The target was an actinomycete PRD domain-containing protein, or possibly one domain of it: MDERLRLRLDLFREMAQTPPGVVDFVASELARLEPDFDVTDDTAGSLTSHLVAALGRLLRGEPDIDPPADVVYRQVVDEAPAAVDAAARVSGRAEAALGVPLSAVEQQYLSLHLGALALTATKENR

The starting binder was an antibody Fv: VH: QVQLVQSGAEVKKPGASVKVSCKASGYTSDEDFLHWVRQAPGQGLEWMGYIFPLIDVTKYAQNFQDRVTMTRDTSISTAYMELSRLRSDDTAVYYCARSNPFSEEEFLSYWGQGTTVTVSS VL: DIVMSQSPSSLSASVGDRVTITCKSSQSVYRSQSIFNLLAWYQQKPGKSPKLLIYWASNRASGVPDRFSGSGSGTDFTLTISSLQPEDFATYYCQQGLSSITFGQGTKLEIK

Folding the sequences together gives this model.
Amino acid sequence: MDERLRLRLDLFREMAQTPPGVVDFVASELARLEPDFDVTDDTAGSLTSHLVAALGRLLRGEPDIDPPADVVYRQVVDEAPAAVDAAARVSGRAEAALGVPLSAVEQQYLSLHLGALALTATKENR
Amino acid sequence: QVQLVQSGAEVKKPGASVKVSCKASGYTSDEDFLHWVRQAPGQGLEWMGYIFPLIDVTKYAQNFQDRVTMTRDTSISTAYMELSRLRSDDTAVYYCARSNPFSEEEFLSYWGQGTTVTVSS
Amino acid sequence: DIVMSQSPSSLSASVGDRVTITCKSSQSVYRSQSIFNLLAWYQQKPGKSPKLLIYWASNRASGVPDRFSGSGSGTDFTLTISSLQPEDFATYYCQQGLSSITFGQGTKLEIK
Repeated sequence: MDERLRLRLDLFREMAQTPPGVVDFVASELARLEPDFDVTDDTAGSLTSHLVAALGRLLRGEPDIDPPADVVYRQVVDEAPAAVDAAARVSGRAEAALGVPLSAVEQQYLSLHLGALALTATKENR
Repeated sequence: QVQLVQSGAEVKKPGASVKVSCKASGYTSDEDFLHWVRQAPGQGLEWMGYIFPLIDVTKYAQNFQDRVTMTRDTSISTAYMELSRLRSDDTAVYYCARSNPFSEEEFLSYWGQGTTVTVSS
Repeated sequence: DIVMSQSPSSLSASVGDRVTITCKSSQSVYRSQSIFNLLAWYQQKPGKSPKLLIYWASNRASGVPDRFSGSGSGTDFTLTISSLQPEDFATYYCQQGLSSITFGQGTKLEIK
């Protein structure tokens, strides 16, 4: 990962509202993506920030945000089903590492981010 | 490109409160930090705090912690700073400013025009 | 809190002069994991909002003339104007941090 993505992670570590272990979990998930994708602030910055925020809400017991529009999520299901599977696996690892799975709403948002990463940053086409 | 437009000048008496608005136009993001900075006449810049909507957090500078409230109405792209129990030394120009530390705009790249608040008896 | 000290508090110079302004922080503003110095410089003209000049200690913001440059690392930083112009009459501020901000007290630059 590049220096700007490391700065992004450092900023979340400095924020008292970010629960312990969240940033380390997200950093480990970014590392899992590096073999298959170019993981940079440009390709994964939004994914990083929104996963930190989602896990923070869940660990603080906050209510879900509104889900993505149905048509947007159905497009990911149809066109990038691997991203949906990947989001579910991230949820399983979050439960193991942090004690909370991602909610269905948060898995839908994560699927959007992972689908976008797959379309723009796959290394196998390099 | 962002423009920040603030509410008009205010004249207040000691003990009152003031609520300054800051409306954003153009591109905005939930990753934007919305800061408030004030400047008393002839003095330097004083950071008051921020709101960071992505993780629903506010942070206030220690000197303002018990008197300031920062809020946001996303439906109208507007942030608010309310300062209570005003004193004459709260007379200043109050600026809103925006940063996105996750982009090339990572410092205070966009500033509102400022709102003059005068506290006099 | 990190204290930011600027020097000088004010100065007078002529058009064409090389001017330096220094900023010293009470603690390092370098982030070793990301390799950035979280230090910025601002220009403020009378009656106007501040304008970002330099970020990450040495990068010019968009639209800032080449005569402005920043240098330094850790605790000691310098803003340099290589050939002073009449429009450079302003007060200059350094700033540390992104999520917990401290400004220097300012340096007023007057043109002779």

The site was largely helical. Hydrophobic heavy-chain side chains covered target Leu11, Phe12, Met15 and Ala53, while acidic ones met target Arg8 and His50. Below, antibody residues are labelled heavy or light and numbered sequentially along each chain; unlabelled residues belong to the target. All structures and binding outcomes were computed, and none was measured. Each candidate was built from and compared with the reference, the best design so far.

## Candidate 1

Heavy F52I and F102E were combined with light S99R. Heavy Phe52 had contacted Phe12 and Met15, and heavy Phe102 Arg8, Leu11 and Phe12; light Ser99 had no steady partner. Predicted binding was greatly reduced, and no reliable pose emerged. Removing two rings and bringing charge to a hydrophobic patch probably undermined packing.

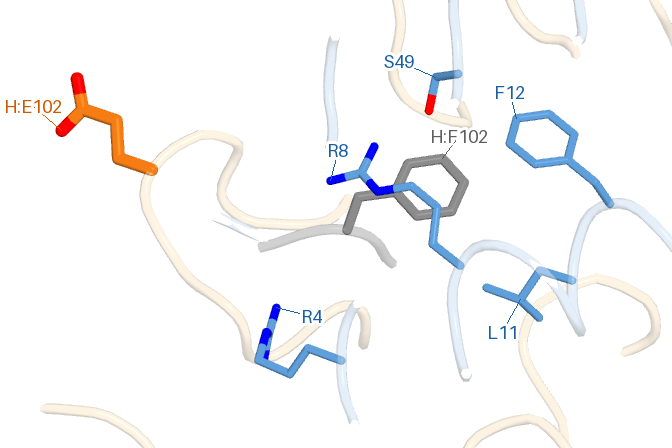
Heavy F102E is overlaid on the reference pose near Arg8, Leu11 and Phe12, with the old side chain gray, the new orange and target residues blue. The close-ups each come from a single predicted structure, whose polar contacts are dashed; the text follows the consensus of the predictions, so the two can differ.

## Candidate 2

Heavy I55T and P101T accompanied light R31Y. Heavy Ile55 had rested against Phe12, Met15 and Ala53, heavy Pro101 had grazed Leu11, and light Arg31 lacked a stable contact. The candidate ranked far lower and could not be placed confidently. Threonine may have covered the patch poorly or loosened CDR-H3.

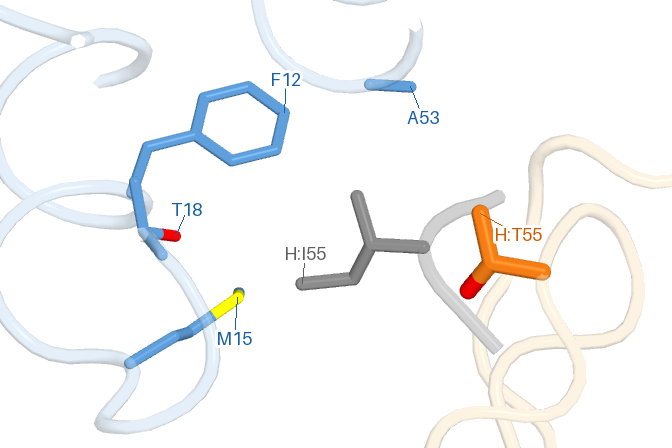
Heavy I55T is overlaid on the reference pose beside Phe12, Met15 and Ala53.

## Candidate 3

Heavy L54F was joined by light Q33S and S99L. Heavy Leu54 had contacted Ser49 and Ala53, light Gln33 had brushed Asp10, and light Ser99 was unengaged. Predicted binding was improved, and this became the reference.

Heavy Phe54 additionally reached Phe12 and His50, light Ser33 hydrogen-bonded to Asp10, and light Leu99 covered Leu11, Glu14 and Met15. Heavy Glu106 gained a salt bridge to Arg4, although heavy Asp30 lost its hydrogen bond to His50. Broader hydrophobic coverage probably helped, but no mutation could be credited alone.

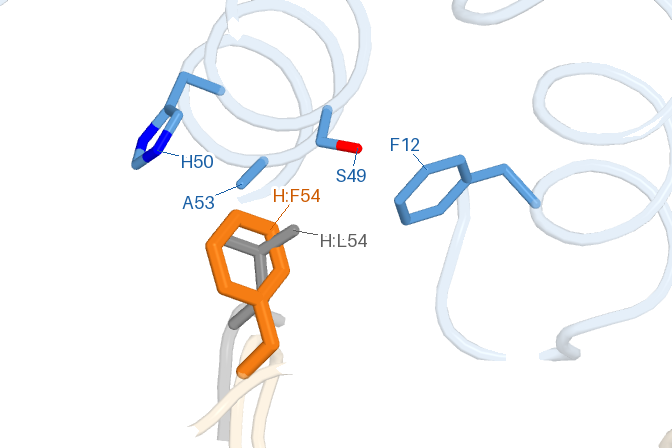
Heavy L54F is shown with Phe12, Ser49, His50 and Ala53.

## Candidate 4

Heavy F102I replaced the ring lying against Arg8, Leu11 and Phe12. Light S34R altered a contact with Arg6 and Leu7, and light F36N one with Glu3 and Leu7. The set was expected to reduce affinity sharply, and its pose was uncertain. Lost aromatic packing and repulsion from Arg6 were plausible causes.

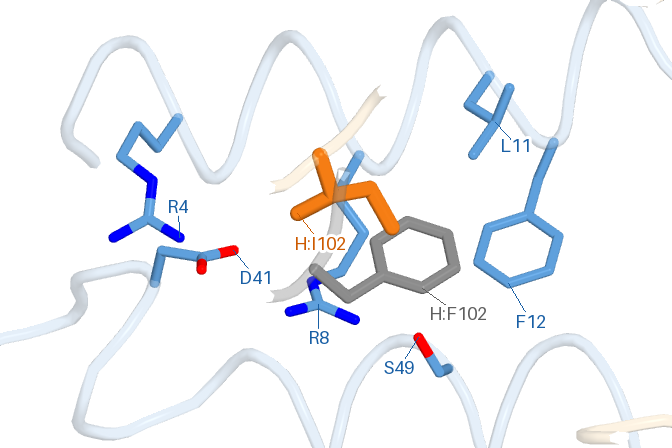
Heavy F102I is shown among Arg8, Leu11 and Phe12.

## Candidate 5

Heavy F54T and F102W changed two rings touching Phe12, while light S34E changed the serine beside Arg6 and Leu7. This candidate ranked far lower, without a dependable pose. Threonine may have been too small, tryptophan too bulky, or glutamate ill-suited to Leu7.

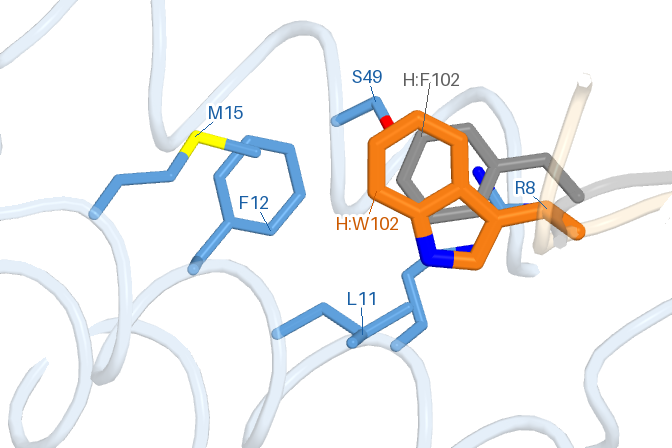
Heavy F102W appears beside Arg8, Leu11 and Phe12.

## Candidate 6

Heavy E31L came with light I35V and F36T. Heavy Glu31 had only skimmed Arg8 and Ser49; both light residues had touched Glu3, and light Phe36 also Leu7. Predicted binding was much reduced, with no trustworthy pose. The smaller light-chain side chains perhaps left the target's N-terminal helix poorly covered.

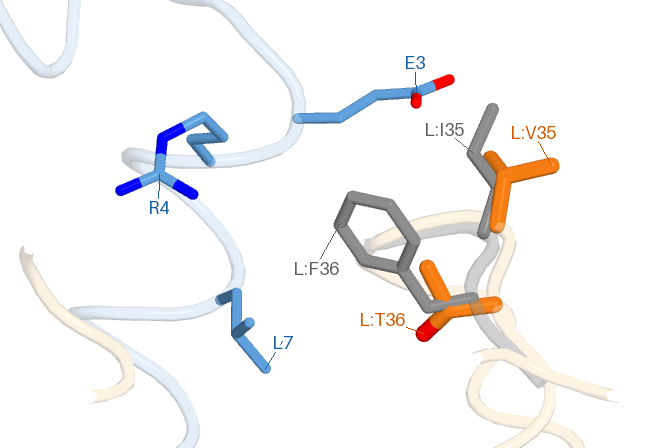
Light F36T and I35V are shown with Glu3, Arg4 and Leu7.

## Candidate 7

Heavy D30E was combined with light S33D and I35K. Heavy Asp30 had no steady partner, light Ser33 had hydrogen-bonded to Asp10, and light Ile35 had contacted Glu3. The mutations were expected to enhance affinity and were carried forward.

The longer heavy Glu30 hydrogen-bonded to His50, light Lys35 lay against the oppositely charged Glu3, and light Arg31 formed a salt bridge with Asp10. Heavy Ser103 added a backbone hydrogen bond to Arg4. These gains apparently outweighed placing light Asp33 near the like-charged Asp10.

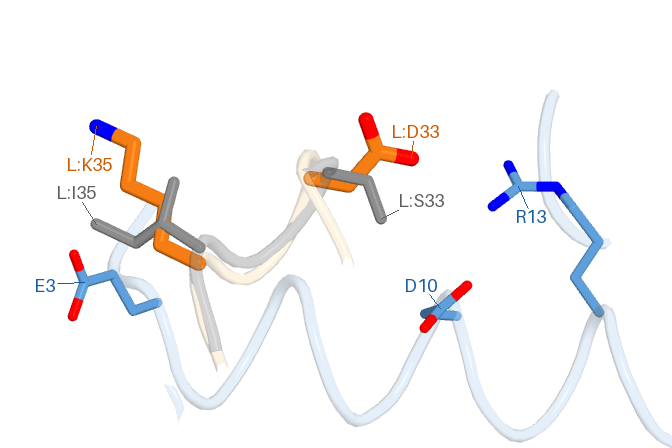
Light S33D and I35K appear with Glu3, Asp10 and Arg13.

## Candidate 8

Heavy E30I and F54M accompanied light R31W. Heavy Glu30 had bonded to His50, heavy Phe54 had covered Phe12, Ser49, His50 and Ala53, and light Arg31 had paired with Asp10 and Glu14. The result ranked far lower.

Heavy Ile30 lost His50, heavy Met54 retained only Phe12 and Ser49, and light Trp31 lay across Leu7, Asp10, Leu11 and Glu14. Its packing seemingly could not repay the lost salt bridges and His50 contacts.

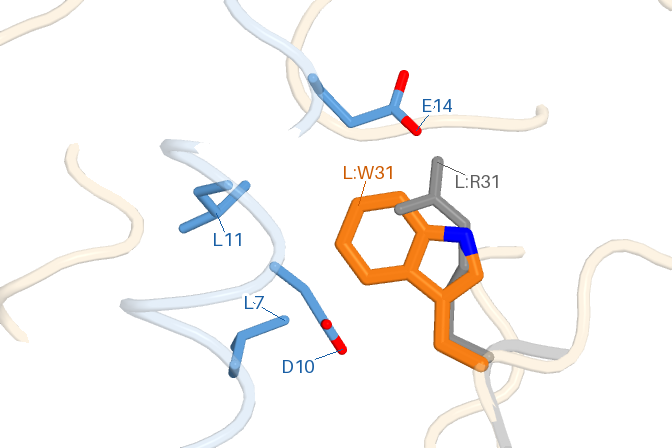
Light R31W is shown with Leu7, Asp10, Leu11 and Glu14.

## Candidate 9

Heavy F102N and E104N were made with light F36W. Heavy Phe102 had contacted Arg8, Leu11 and Phe12, heavy Glu104 had grazed Arg4, and light Phe36 had met Glu3 and Leu7. Predicted binding was strongly reduced, and the pose was unresolved. Small, polar asparagine was probably a poor substitute for the ring, though the other mutations may have contributed.

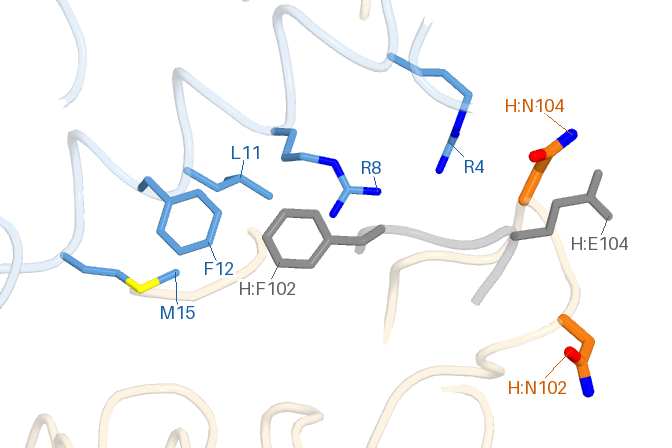
Heavy F102N and E104N are overlaid on the reference pose near Arg4, Arg8 and Phe12.

## Candidate 10

Light K35L altered a contact with Glu3, while light L98I and L99G changed leucines that together spanned Leu7, Leu11, Glu14 and Met15. These mutations were expected to reduce affinity greatly. No reliable pose remained, perhaps because glycine removed packing, isoleucine reshaped it and the charge beside Glu3 disappeared.

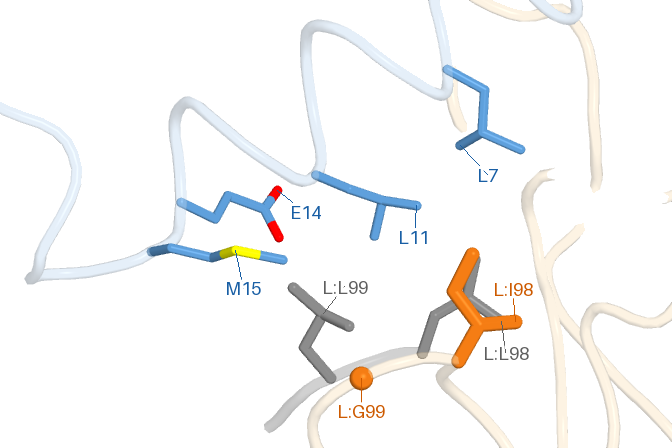
Light L98I and L99G appear with Leu7, Leu11, Glu14 and Met15.

## Candidate 11

Heavy F54R alone replaced the ring contacting Phe12, Ser49, His50 and Ala53. It ranked far lower. The arginine merely brushed Ser49 and His50, and a new contact between heavy Ile55 and Met15 did not compensate. This surface appeared to suit a flat, nonpolar ring better than a flexible, charged chain.

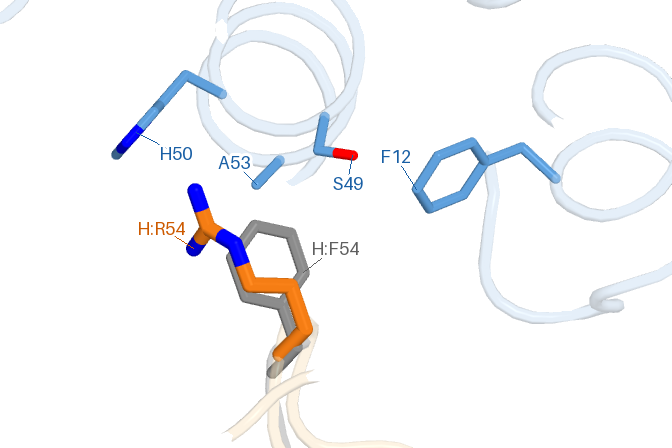
Heavy F54R is shown beside Phe12, Ser49, His50 and Ala53.

## Candidate 12

Heavy F33Y and E106Y came with light S100N. Heavy Phe33 had touched Met15, heavy Glu106 had paired with Arg4, and light Ser100 had grazed Glu14. Predicted binding was greatly reduced, leaving no credible pose. Losing the salt bridge or adding a hydroxyl near Met15 may have been responsible.

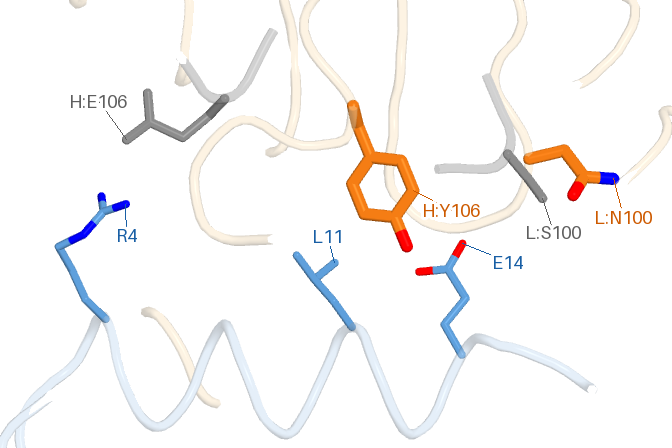
Heavy E106Y and light S100N are overlaid on the reference pose with Arg4, Leu11 and Glu14.

## Candidate 13

Heavy F54I and S103G were combined with light S100N. These altered, respectively, the ring against Phe12 and His50, a backbone hydrogen-bond partner of Arg4, and a marginal Glu14 contact. The candidate ranked far lower.

The pose shifted, heavy Ile54 scarcely reached Ser49 and Ala53, and heavy Gly103 and Pro101 no longer hydrogen-bonded to Arg4. Poorer packing and a more flexible CDR-H3 were likely contributors.

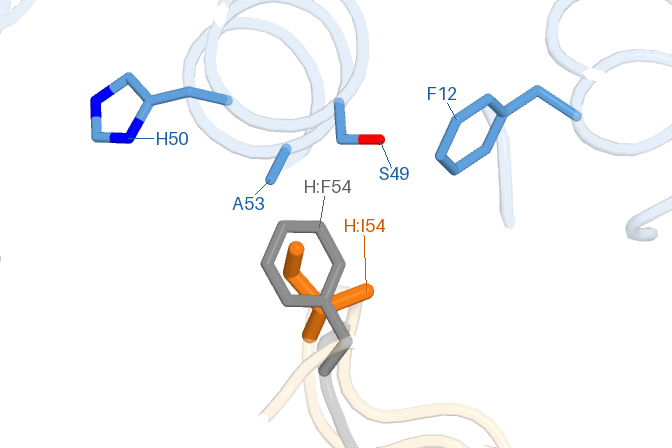
Heavy F54I appears with Phe12, Ser49, His50 and Ala53.

## Candidate 14

Heavy V57E changed a valine resting against Gln17 in a target loop. Predicted binding was improved, making this the reference. The glutamate contacted Met15, Ala16 and Gln17 and hydrogen-bonded to the backbone of the latter two, while heavy Ile55 gained Met15 and Gln17. Its longer reach and carboxylate probably satisfied backbone donors that valine could not.

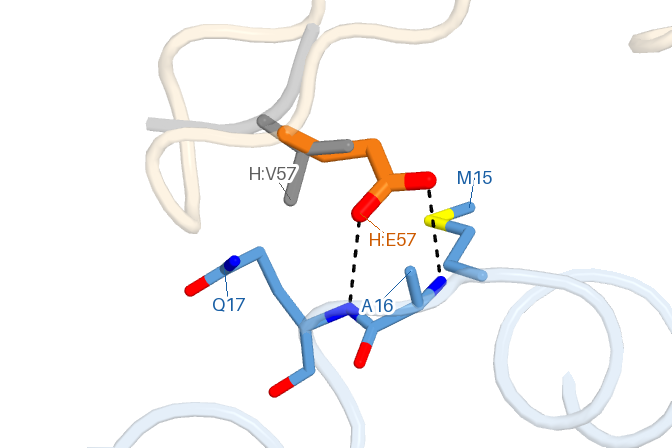
Heavy V57E is shown with Met15, Ala16 and Gln17.

## Candidate 15

Heavy E30Q and S103T accompanied light L99D. Heavy Glu30 had bonded to His50, heavy Ser103 had brushed Arg4, and light Leu99 had covered Leu11, Glu14 and Met15. The combination was expected to reduce affinity severely and gave no dependable pose. Aspartate plausibly sacrificed hydrophobic packing and repelled Glu14, although its effect was not isolated.

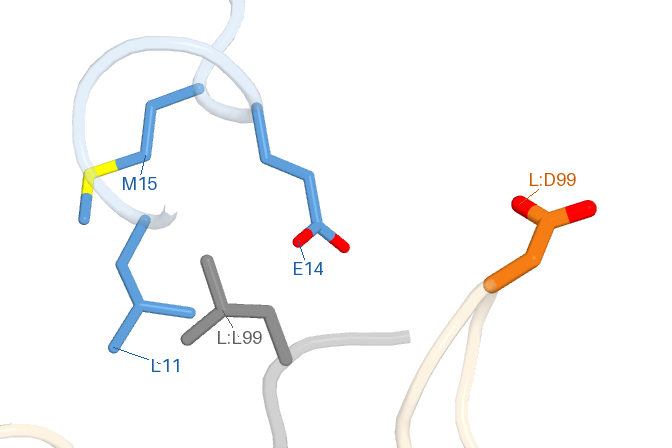
Light L99D is overlaid on the reference pose near Leu11, Glu14 and Met15.

## Candidate 16

Heavy E104Y replaced a glutamate that had scarcely touched Arg4. Predicted binding was essentially unchanged, so the reference was retained. The tyrosine lay against Arg4 and hydrogen-bonded to Asp42; these contacts did not explain the absence of a gain.

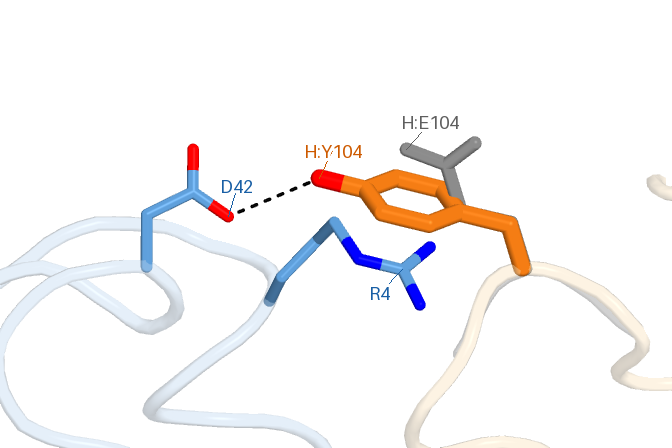
Heavy E104Y appears with Arg4 and Asp42.

## The resulting design

Candidate 14 was the best overall, ranking far higher than the start, with a confidently predicted interface. It carried heavy D30E, L54F and V57E, and light Q33D, I35K and S99L.

Its sequence was: VH: QVQLVQSGAEVKKPGASVKVSCKASGYTSEEDFLHWVRQAPGQGLEWMGYIFPFIDETKYAQNFQDRVTMTRDTSISTAYMELSRLRSDDTAVYYCARSNPFSEEEFLSYWGQGTTVTVSS VL: DIVMSQSPSSLSASVGDRVTITCKSSQSVYRSDSKFNLLAWYQQKPGKSPKLLIYWASNRASGVPDRFSGSGSGTDFTLTISSLQPEDFATYYCQQGLLSITFGQGTKLEIK

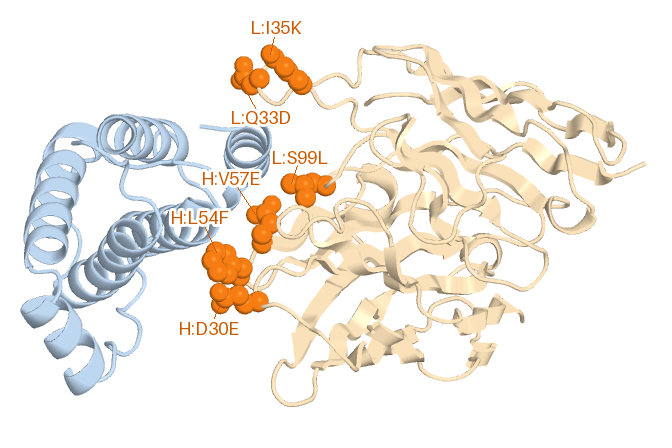
The final complex is shown with the target pale blue, the binder pale orange and side chains differing from the start as orange spheres.

The predictions favored a hydrophobic center. Phenylalanines at heavy 33, 52, 54 and 102, with heavy Ile55, covered the region around Phe12 and Met15, while light Phe36, Leu98 and Leu99 extended the coverage along Leu7 and Leu11. Evidence was clearest for heavy Phe54, since the others changed only in combinations.

Around this center, the predictions favored complementary polar groups: glutamate at heavy 57 for the target's loop backbone and, less directly, glutamates at heavy 30 and 106 for His50 and Arg4, with basic residues at light 31 and 35 for Glu14 and Glu3. They disfavored designs that replaced the central rings, even with larger ones, put charged or very small residues on the hydrophobic patch, or traded salt bridges for aromatic bulk.